# Side-chain swaps in a minibinder against a Kaistia acetyltransferase

The target is an N-acetylglutamate synthase-like GNAT family acetyltransferase from Kaistia.

Target sequence: MEIEFSDFDHYARTVAAYYGLSGIAIRNATKADFPRLAEMQVGALCATGRDIYGAGKIKRYVERHLRQTLHLCSLPTFFVATKGNEVIGSGGWSRIPTAQGRELPCAVCFYVDPRFARRGVGRSLLAITETSARKSRVGILSAFAPLHGADLFRSSGYSASDILPLDLGDDYSMDLLVMRKRLTA

Starting binder: MSKAEKLLLELAAVLEKYLKGVKTDEEAAEAFRELVGEVKKKFASLVKKAKEEDEDGFNDALDKVEEKLEKKYSSSYAEFIVDFLYFAINKVL

Backbone model:
Amino acid sequence: MEIEFSDFDHYARTVAAYYGLSGIAIRNATKADFPRLAEMQVGALCATGRDIYGAGKIKRYVERHLRQTLHLCSLPTFFVATKGNEVIGSGGWSRIPTAQGRELPCAVCFYVDPRFARRGVGRSLLAITETSARKSRVGILSAFAPLHGADLFRSSGYSASDILPLDLGDDYSMDLLVMRKRLTA
Amino acid sequence: MSKAEKLLLELAAVLEKYLKGVKTDEEAAEAFRELVGEVKKKFASLVKKAKEEDEDGFNDALDKVEEKLEKKYSSSYAEFIVDFLYFAINKVL
């Protein structure tokens, strides 16, 4: 049976319209999106992260995220927001291996082009991500957010539980906020 | 039929009313806003209580509502309604 592309796409367009996002589409990412995703994510991370963490930490963090983003472009759970041909936002979820050998469902790689910040792009991507995760029976969705990136999750009902010092090598570390939301209760 | 299922069917009927005659994404978004308002105003405590009484059963109730709507309408419409019910409830709670 063909999954009607219009069902989820129609829902995604309606969510975007709910947040007032005229001329913006949300769809699954593809590998063809990666060059524009990389450019947008570097821009978004550098816009405020450099002032909070410093250029060295942000550079190392960006490199890690670009490798992750390339992998995510092949998953049905990773989305982009576009205006015309330009990618202006990204976000999705995947199962991330933990040191304990379990897989943790996580919201991943949420970035919005600063020119479109605070206009509902991030909230739309997250709402669609949470619907996708719920349909896969994810009960709790976790996020590991840079300190300057936590507002999206907090305003969307995520609760902070811990700070994780992410090791970036060469005595660099970057504090990430560990946040969680129960999707099914 | 569970309390959660009965409540979600009632919310689905409310949304169906607001979607009647809707032809554009903007009109559908207005139906979303109306449903979110109804959930906040009339249903928030009932939905919260139903979820607390049977946390695992709430997703099952959504699936059952989707099955009933699919039999009455179509799979695409049923899925759209249920995804939107989840969105509205999640937005409020």
């Amino acid at each position: 049976m063909e999954i009607e592309f219009s069902d989820f796409d129609h829902y995604a367009r309606t969510v975007a319209a709910y947040y007032g996002l005229s001329g913006i589409a949300i769809r699954n990412a593809t590998k063809a999106d990666f060059p524009r995703l990389a450019e947008m994510q570097v821009g978004a991370l550098c816009a405020t992260g450099r002032d909070i963490y410093g250029a060295g930490k942000i550079k190392r963090y960006v490199e890690r995220h670009l490798r992750q983003t390339l992998h995510l472009c092949s998953l049905p759970t990773f989305f982009v927001a576009t205006k015309g041909n330009e990618v202006i936002g990204s976000g999705g979820w995947s199962r991330i291996p933990t040191a304990q050998g379990r897989e943790l469902p996580c919201a991943v790689c949420f970035y919005v082009d600063p020119r479109f910040a605070r206009r509902g792009v991030g909230r739309s991507l997250l709402a669609i991500t949470e619907t996708s995760a719920r349909k896969s029976r994810v009960g709790i969705l976790s996020a590991f957010a840079p300190l300057h990136g936590a507002d999206l999750f907090r305003s969307s009902g995520y609760s902070a539980s811990d700070i994780l010092p992410l090791d970036l090598g060469d005595d660099y570390s970057m504090d990430l906020l560990v946040m969680r939301k129960r999707l099914t209760a | 039929m569970s309390k959660a299922e009965k409540l979600l069917l009632e919310l689905a009927a409310v949304l169906e009313k607001y979607l009647k005659g809707v032809k554009t994404d903007e009109e559908a978004a207005e139906a979303f806003r109306e449903l979110v308002g109804e959930v906040k105003k009339k249903f928030a405590s009932l939905v919260k209580k139903a979820k607390e009484e049977d946390e695992d059963g709430f997703n099952d109730a959504l699936d059952k509502v989707e099955e009933k709507l699919e039999k009455k309408y179509s799979s695409s419409y049923a899925e759209f309604i249920v995804d939107f019910l989840y969105f509205a409830i999640n937005k409020v709670l």

All structures and changes in binding described here come from computation, not experiment.

## 1. Positions 34 and 59

Swapping glutamate 34 to lysine and asparagine 59 to tyrosine is predicted to improve binding. Position 34 stays clear of the target. On helix 3, Asn59 touched only target Thr184, whereas the larger tyrosine lies across Leu183, Thr184 and Ala185, a plausible source of the gain. This variant becomes the working design.

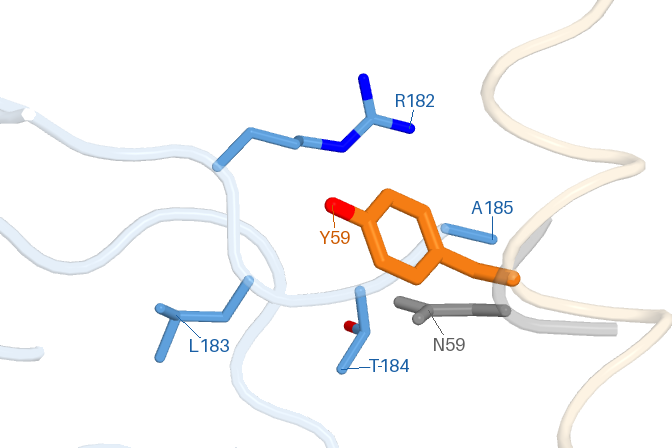
Asparagine 59 to tyrosine beside target Arg182 to Ala185, with the old side chain gray, the new one orange and the target blue. Only one of the repeated predictions is pictured each time, with dashes for its possible hydrogen bonds; the text counts only contacts that most of the models share.

## 2. Positions 55, 63, 76 and 80

Together, glutamate 55 to lysine, aspartate 63 to glutamate, serine 76 to aspartate and phenylalanine 80 to leucine are predicted to impair binding severely. No reliable pose emerges. The original residues formed salt bridges to target Arg182 and Arg137 and contacted Phe5. Placing lysine beside Arg182 may cause repulsion, but the swaps cannot be separated, and none is kept.

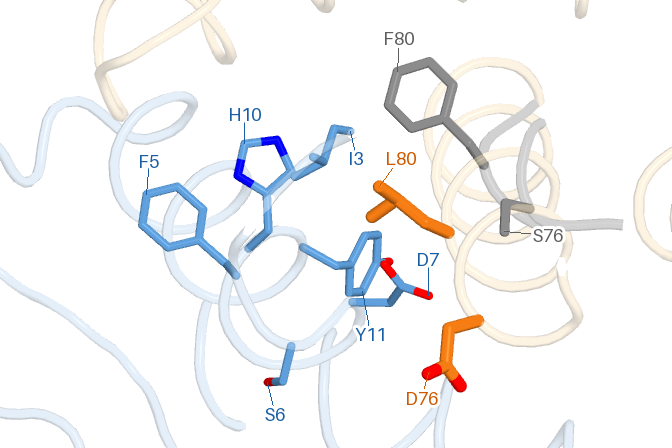
Phenylalanine 80 to leucine and serine 76 to aspartate, with target Phe5, Asp7 and His10.

## 3. Position 36

Valine 36 to lysine is predicted to diminish binding sharply and is discarded. Val36, on helix 2, rests against target Tyr18. The variant cannot be placed with confidence, suggesting that a long, charged side chain fits this nonpolar contact poorly.

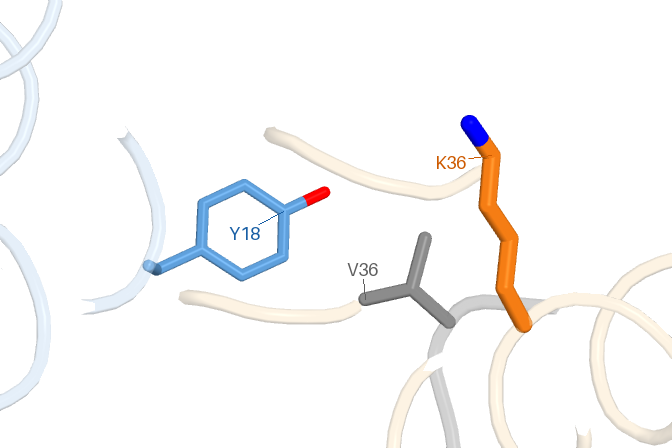
Valine 36 to lysine near target Tyr18, overlaid on the earlier pose.

## 4. Position 32

A large boost in binding is predicted for phenylalanine 32 to leucine, which joins the working design. Both side chains pack from helix 2 against target Tyr18, so the contacts alone do not explain the gain. The smaller leucine may fit more comfortably.

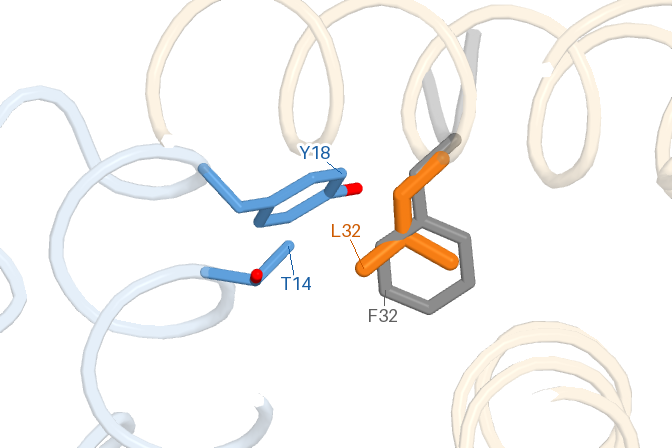
Phenylalanine 32 to leucine beside target Thr14 and Tyr18.

## 5. Positions 59 and 91

Tyrosine 59 to phenylalanine with lysine 91 to leucine is predicted to impair binding. Phe59 retains the packing along target Arg182 to Ala185. On helix 4, Leu91 still meets target Tyr18 but cannot make lysine's hydrogen bond to Tyr19. Either swap could be responsible, and both are dropped.

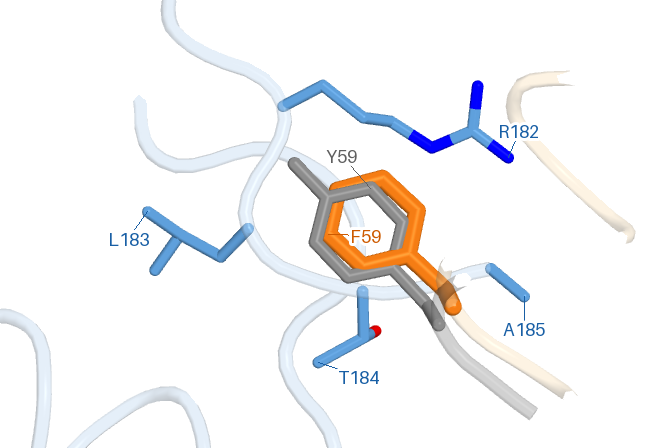
Tyrosine 59 to phenylalanine against target Arg182 to Ala185.

## 6. Positions 28 and 80

Alanine 28 to leucine and phenylalanine 80 to leucine are jointly predicted to diminish binding. Ala28 only grazed target Thr14, while Leu28 reaches Phe5 and His10; position 80 keeps touching Phe5. Elsewhere, binder Asp83 leaves target Thr131, and binder Lys91 loses its hydrogen bond. The added packing apparently does not compensate, so the working design stands.

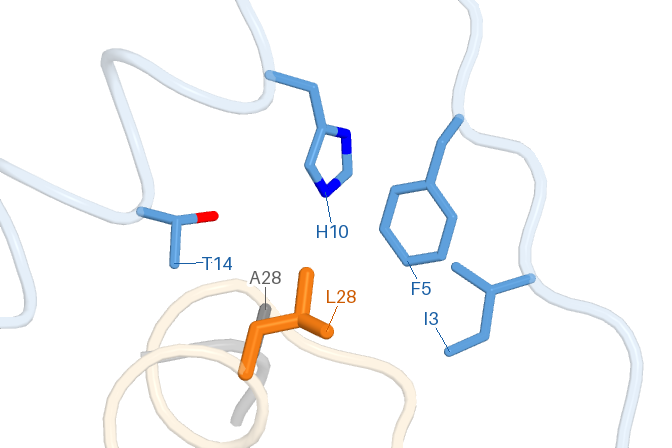
Alanine 28 to leucine among target Phe5, His10 and Thr14.

## 7. Positions 28, 50, 80 and 91

Combining alanine 28 to serine, alanine 50 to leucine, phenylalanine 80 to tyrosine and lysine 91 to methionine is predicted to boost binding. Ser28 settles against target Thr14. Tyr80, on helix 4, keeps its contact with Phe5 and adds packing and a hydrogen bond to His10. Position 50 remains off the interface. Met91 touches target Tyr18 without bonding to Tyr19, so that bond appears dispensable. All four are carried forward.

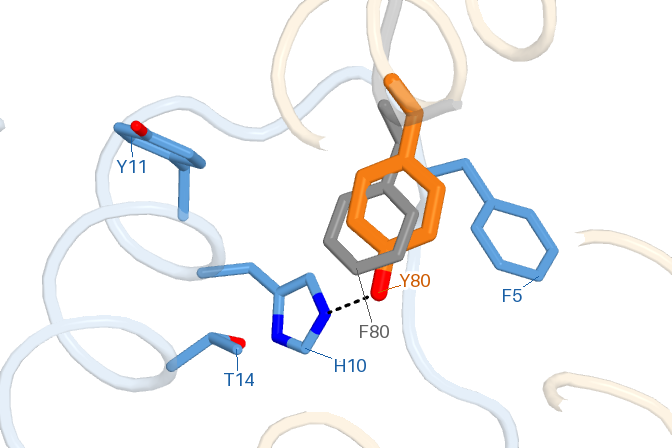
Phenylalanine 80 to tyrosine with target Phe5, His10, Tyr11 and Thr14.

## 8. Positions 18, 55 and 84

Binding is predicted to improve with binder tyrosine 18 to phenylalanine, glutamate 55 to serine and phenylalanine 84 to leucine. Binder position 18 makes no lasting contact. Loop residue 55 trades a salt bridge with target Arg182 for a hydrogen bond from its backbone to Thr184. Leu84 covers target Tyr11 and Thr14 as phenylalanine did. The pose shifts, bringing binder Tyr59 onto target Arg134 and Arg137, which may contribute. The working design takes all three swaps.

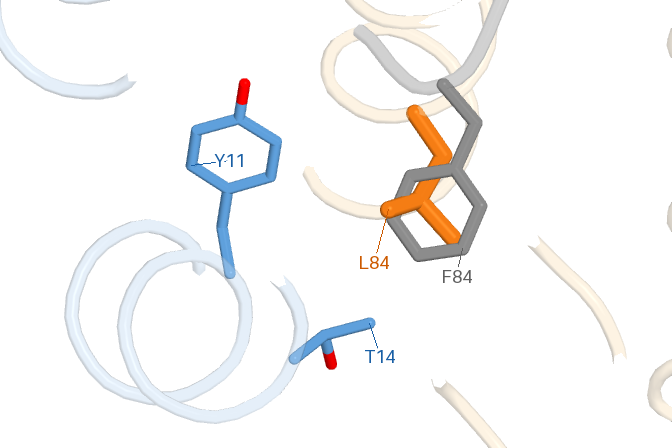
Phenylalanine 84 to leucine against target Tyr11 and Thr14.

## 9. Positions 32 and 93

Leucine 32 to tyrosine plus leucine 93 to asparagine is predicted to impair binding greatly. Tyr32 still meets target Tyr18, but binder Ser28 and Val36 lose their packing, as though the ring holds helix 2 away. Asn93 also gives up a faint contact with target Ser155 to Gly157. Neither is retained.

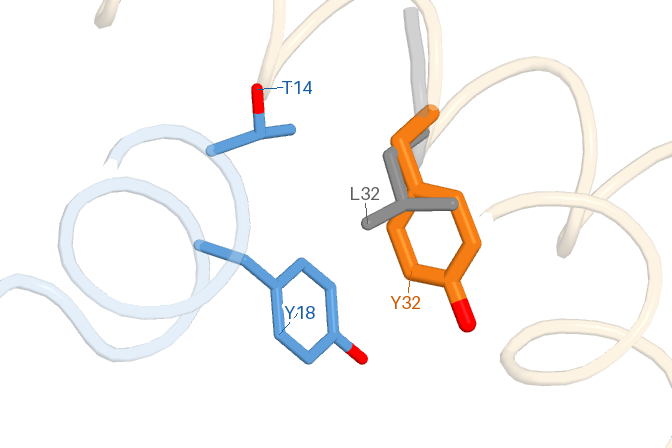
Leucine 32 to tyrosine beside target Thr14 and Tyr18.

## 10. Positions 25, 26, 74 and 79

Aspartate 25 to glutamate, glutamate 26 to histidine, serine 74 to glutamate and glutamate 79 to tyrosine are predicted to diminish binding substantially. Glu25 preserves the salt bridge to target Arg13. Positions 26 and 74 lose marginal contacts, and Tyr79 removes a like charge near target Asp7. Binder Tyr59 slips off target Leu183, but these modest changes hardly explain the loss. The variant is set aside.

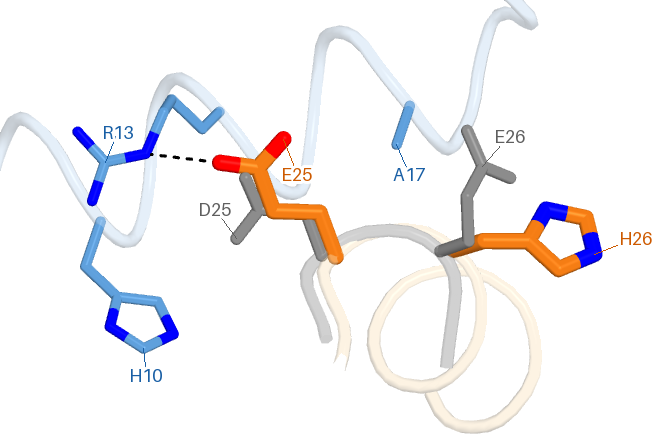
Aspartate 25 to glutamate and glutamate 26 to histidine near target Arg13 and Ala17.

## 11. Positions 26, 33, 80 and 83

Glutamate 26 to threonine, arginine 33 to leucine, tyrosine 80 to proline and aspartate 83 to leucine are predicted to impair binding drastically. No dependable pose is found. Proline may distort helix 4 where Tyr80 hydrogen-bonded to target Thr14, and leucine cannot replace Asp83's salt bridges to target Arg134 and Lys135. Blame cannot be apportioned, and the working design is unchanged.

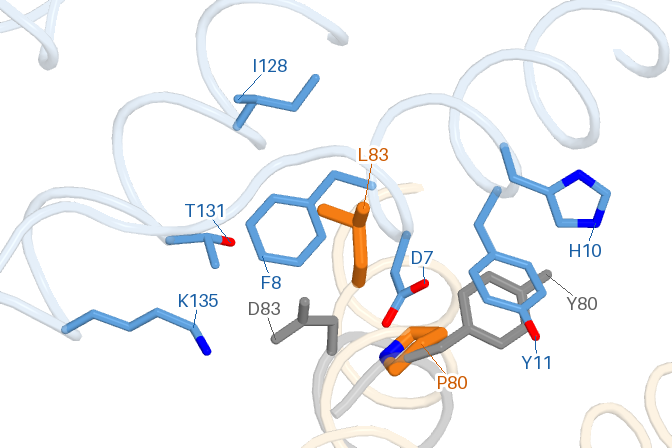
Aspartate 83 to leucine and tyrosine 80 to proline near target His10, Tyr11, Thr131 and Lys135.

## 12. Positions 29, 51 and 59

A steep decline in binding is predicted for alanine 29 to phenylalanine, lysine 51 to leucine and tyrosine 59 to phenylalanine. Phe29 keeps alanine's partners, target Ala17 and Tyr18, but its bulk may explain why binder Arg33 loses both. Leu51 leaves target Ala185. Phe59, lacking the hydroxyl, loses the hydrogen bond to the target's Val138 backbone and touches only Thr184. None is adopted.

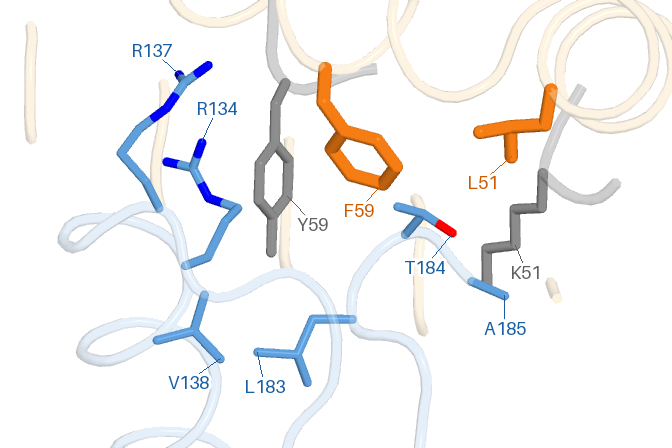
Tyrosine 59 to phenylalanine and lysine 51 to leucine, with target Arg134, Arg137, Val138, Thr184 and Ala185.

## 13. Positions 32, 55, 59 and 86

Leucine 32 to phenylalanine, serine 55 to glutamate, tyrosine 59 to asparagine and tyrosine 86 to tryptophan are predicted to diminish binding. Trp86 adds packing on target Glu130 and Leu183, and Glu55 hydrogen-bonds to Thr184. However, Asn59 only brushes the target, and with a ring back at position 32, binder Val36 again leaves target Tyr18. These losses probably outweigh the gains; the variant is dropped.

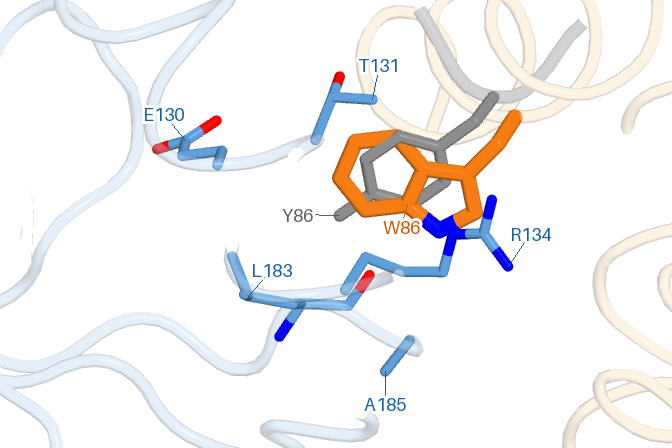
Tyrosine 86 to tryptophan among target Glu130, Thr131, Arg134 and Leu183.

## 14. Position 86

On its own, tyrosine 86 to arginine is predicted to impair binding markedly. From helix 4, Tyr86 packed against target Thr131 and Arg134 and hydrogen-bonded to the Leu183 backbone. Arginine keeps only the Arg134 contact, now between like charges. Repulsion may also explain why binder Tyr59 leaves target Arg134 and Arg137. Tyrosine stays.

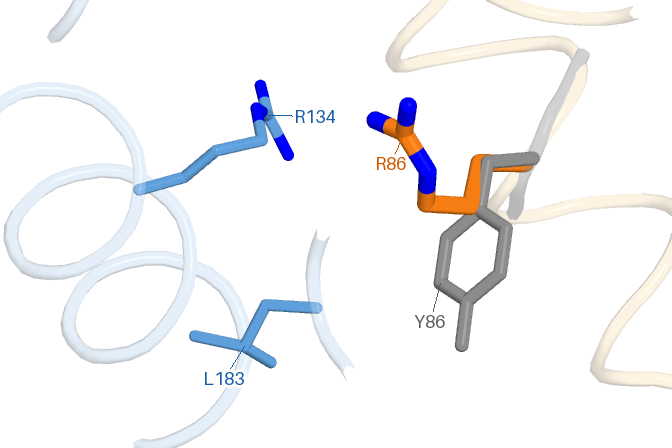
Tyrosine 86 to arginine near target Arg134 and Leu183, with the old binder overlaid on the new pose.

## 15. Position 33

Arginine 33 to lysine is predicted to leave binding essentially unchanged. Lysine still packs on target Tyr18 but lacks arginine's hydrogen bonds to the Ala17 and Tyr18 backbone, which therefore seem to add little. The working design keeps arginine.

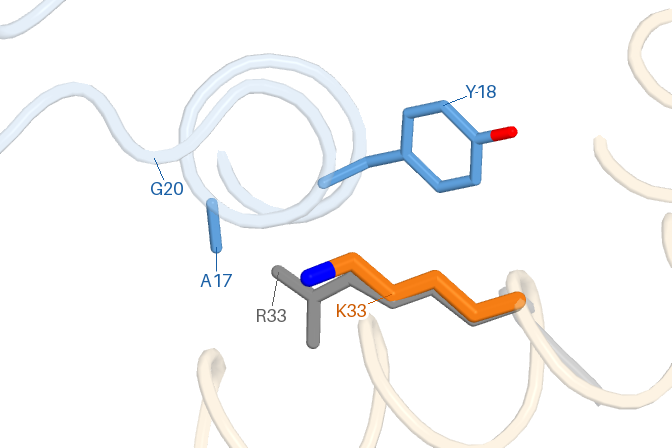
Arginine 33 to lysine beside target Ala17, Tyr18 and Gly20.

## 16. Positions 25, 33 and 84

Aspartate 25 to serine, arginine 33 to tyrosine and leucine 84 to phenylalanine are predicted to diminish binding strongly. Ser25 forfeits the salt bridge to target Arg13, one plausible cause. Tyr33 retains packing and a hydrogen bond to target Tyr18. Phe84 keeps leucine's partners, although binder Tyr80 stops packing on target Thr14. These swaps are not kept.

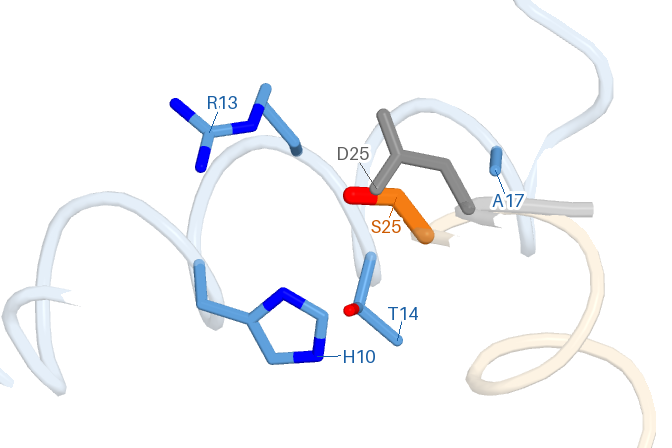
Aspartate 25 to serine near target His10, Arg13 and Thr14.

## What the target favors

The best design is variant 8, which accumulates the swaps of variants 1, 4, 7 and 8 and is predicted to bind far better than the starting binder.

Final binder: MSKAEKLLLELAAVLEKFLKGVKTDEESAEALRKLVGEVKKKFASLVKKLKEEDSDGFYDALDKVEEKLEKKYSSSYAEYIVDLLYFAINMVL

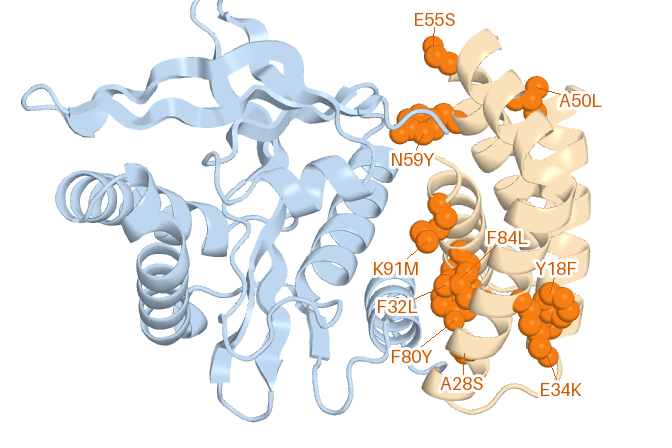
The final complex, with the target pale blue, the binder pale orange and side chains that differ from the start as orange spheres.

Around target Tyr11, Thr14 and Tyr18, the predictions favor compact binder side chains: Ser28, Ala29, Leu32, Val36 and Leu84. Single swaps support leucine over phenylalanine at 32 and valine over lysine at 36. Position 33 accepts arginine or lysine. Binder Phe87 and Asn90, never varied, respectively pack among the target's tyrosines and hydrogen-bond to its Glu130 and Lys181.

Tyrosines at binder positions 59, 80 and 86 combine broad packing with hydrogen bonds. Acidic residues at 25, 60, 63 and 83 pair with target Arg13, Arg137, Arg134 and Lys135. Many of these preferences rest on grouped swaps and remain tentative. The predictions argue against rings at 29 or 32, proline in helix 4, removal of those acidic partners and, most directly, positive charge at 36 or 86.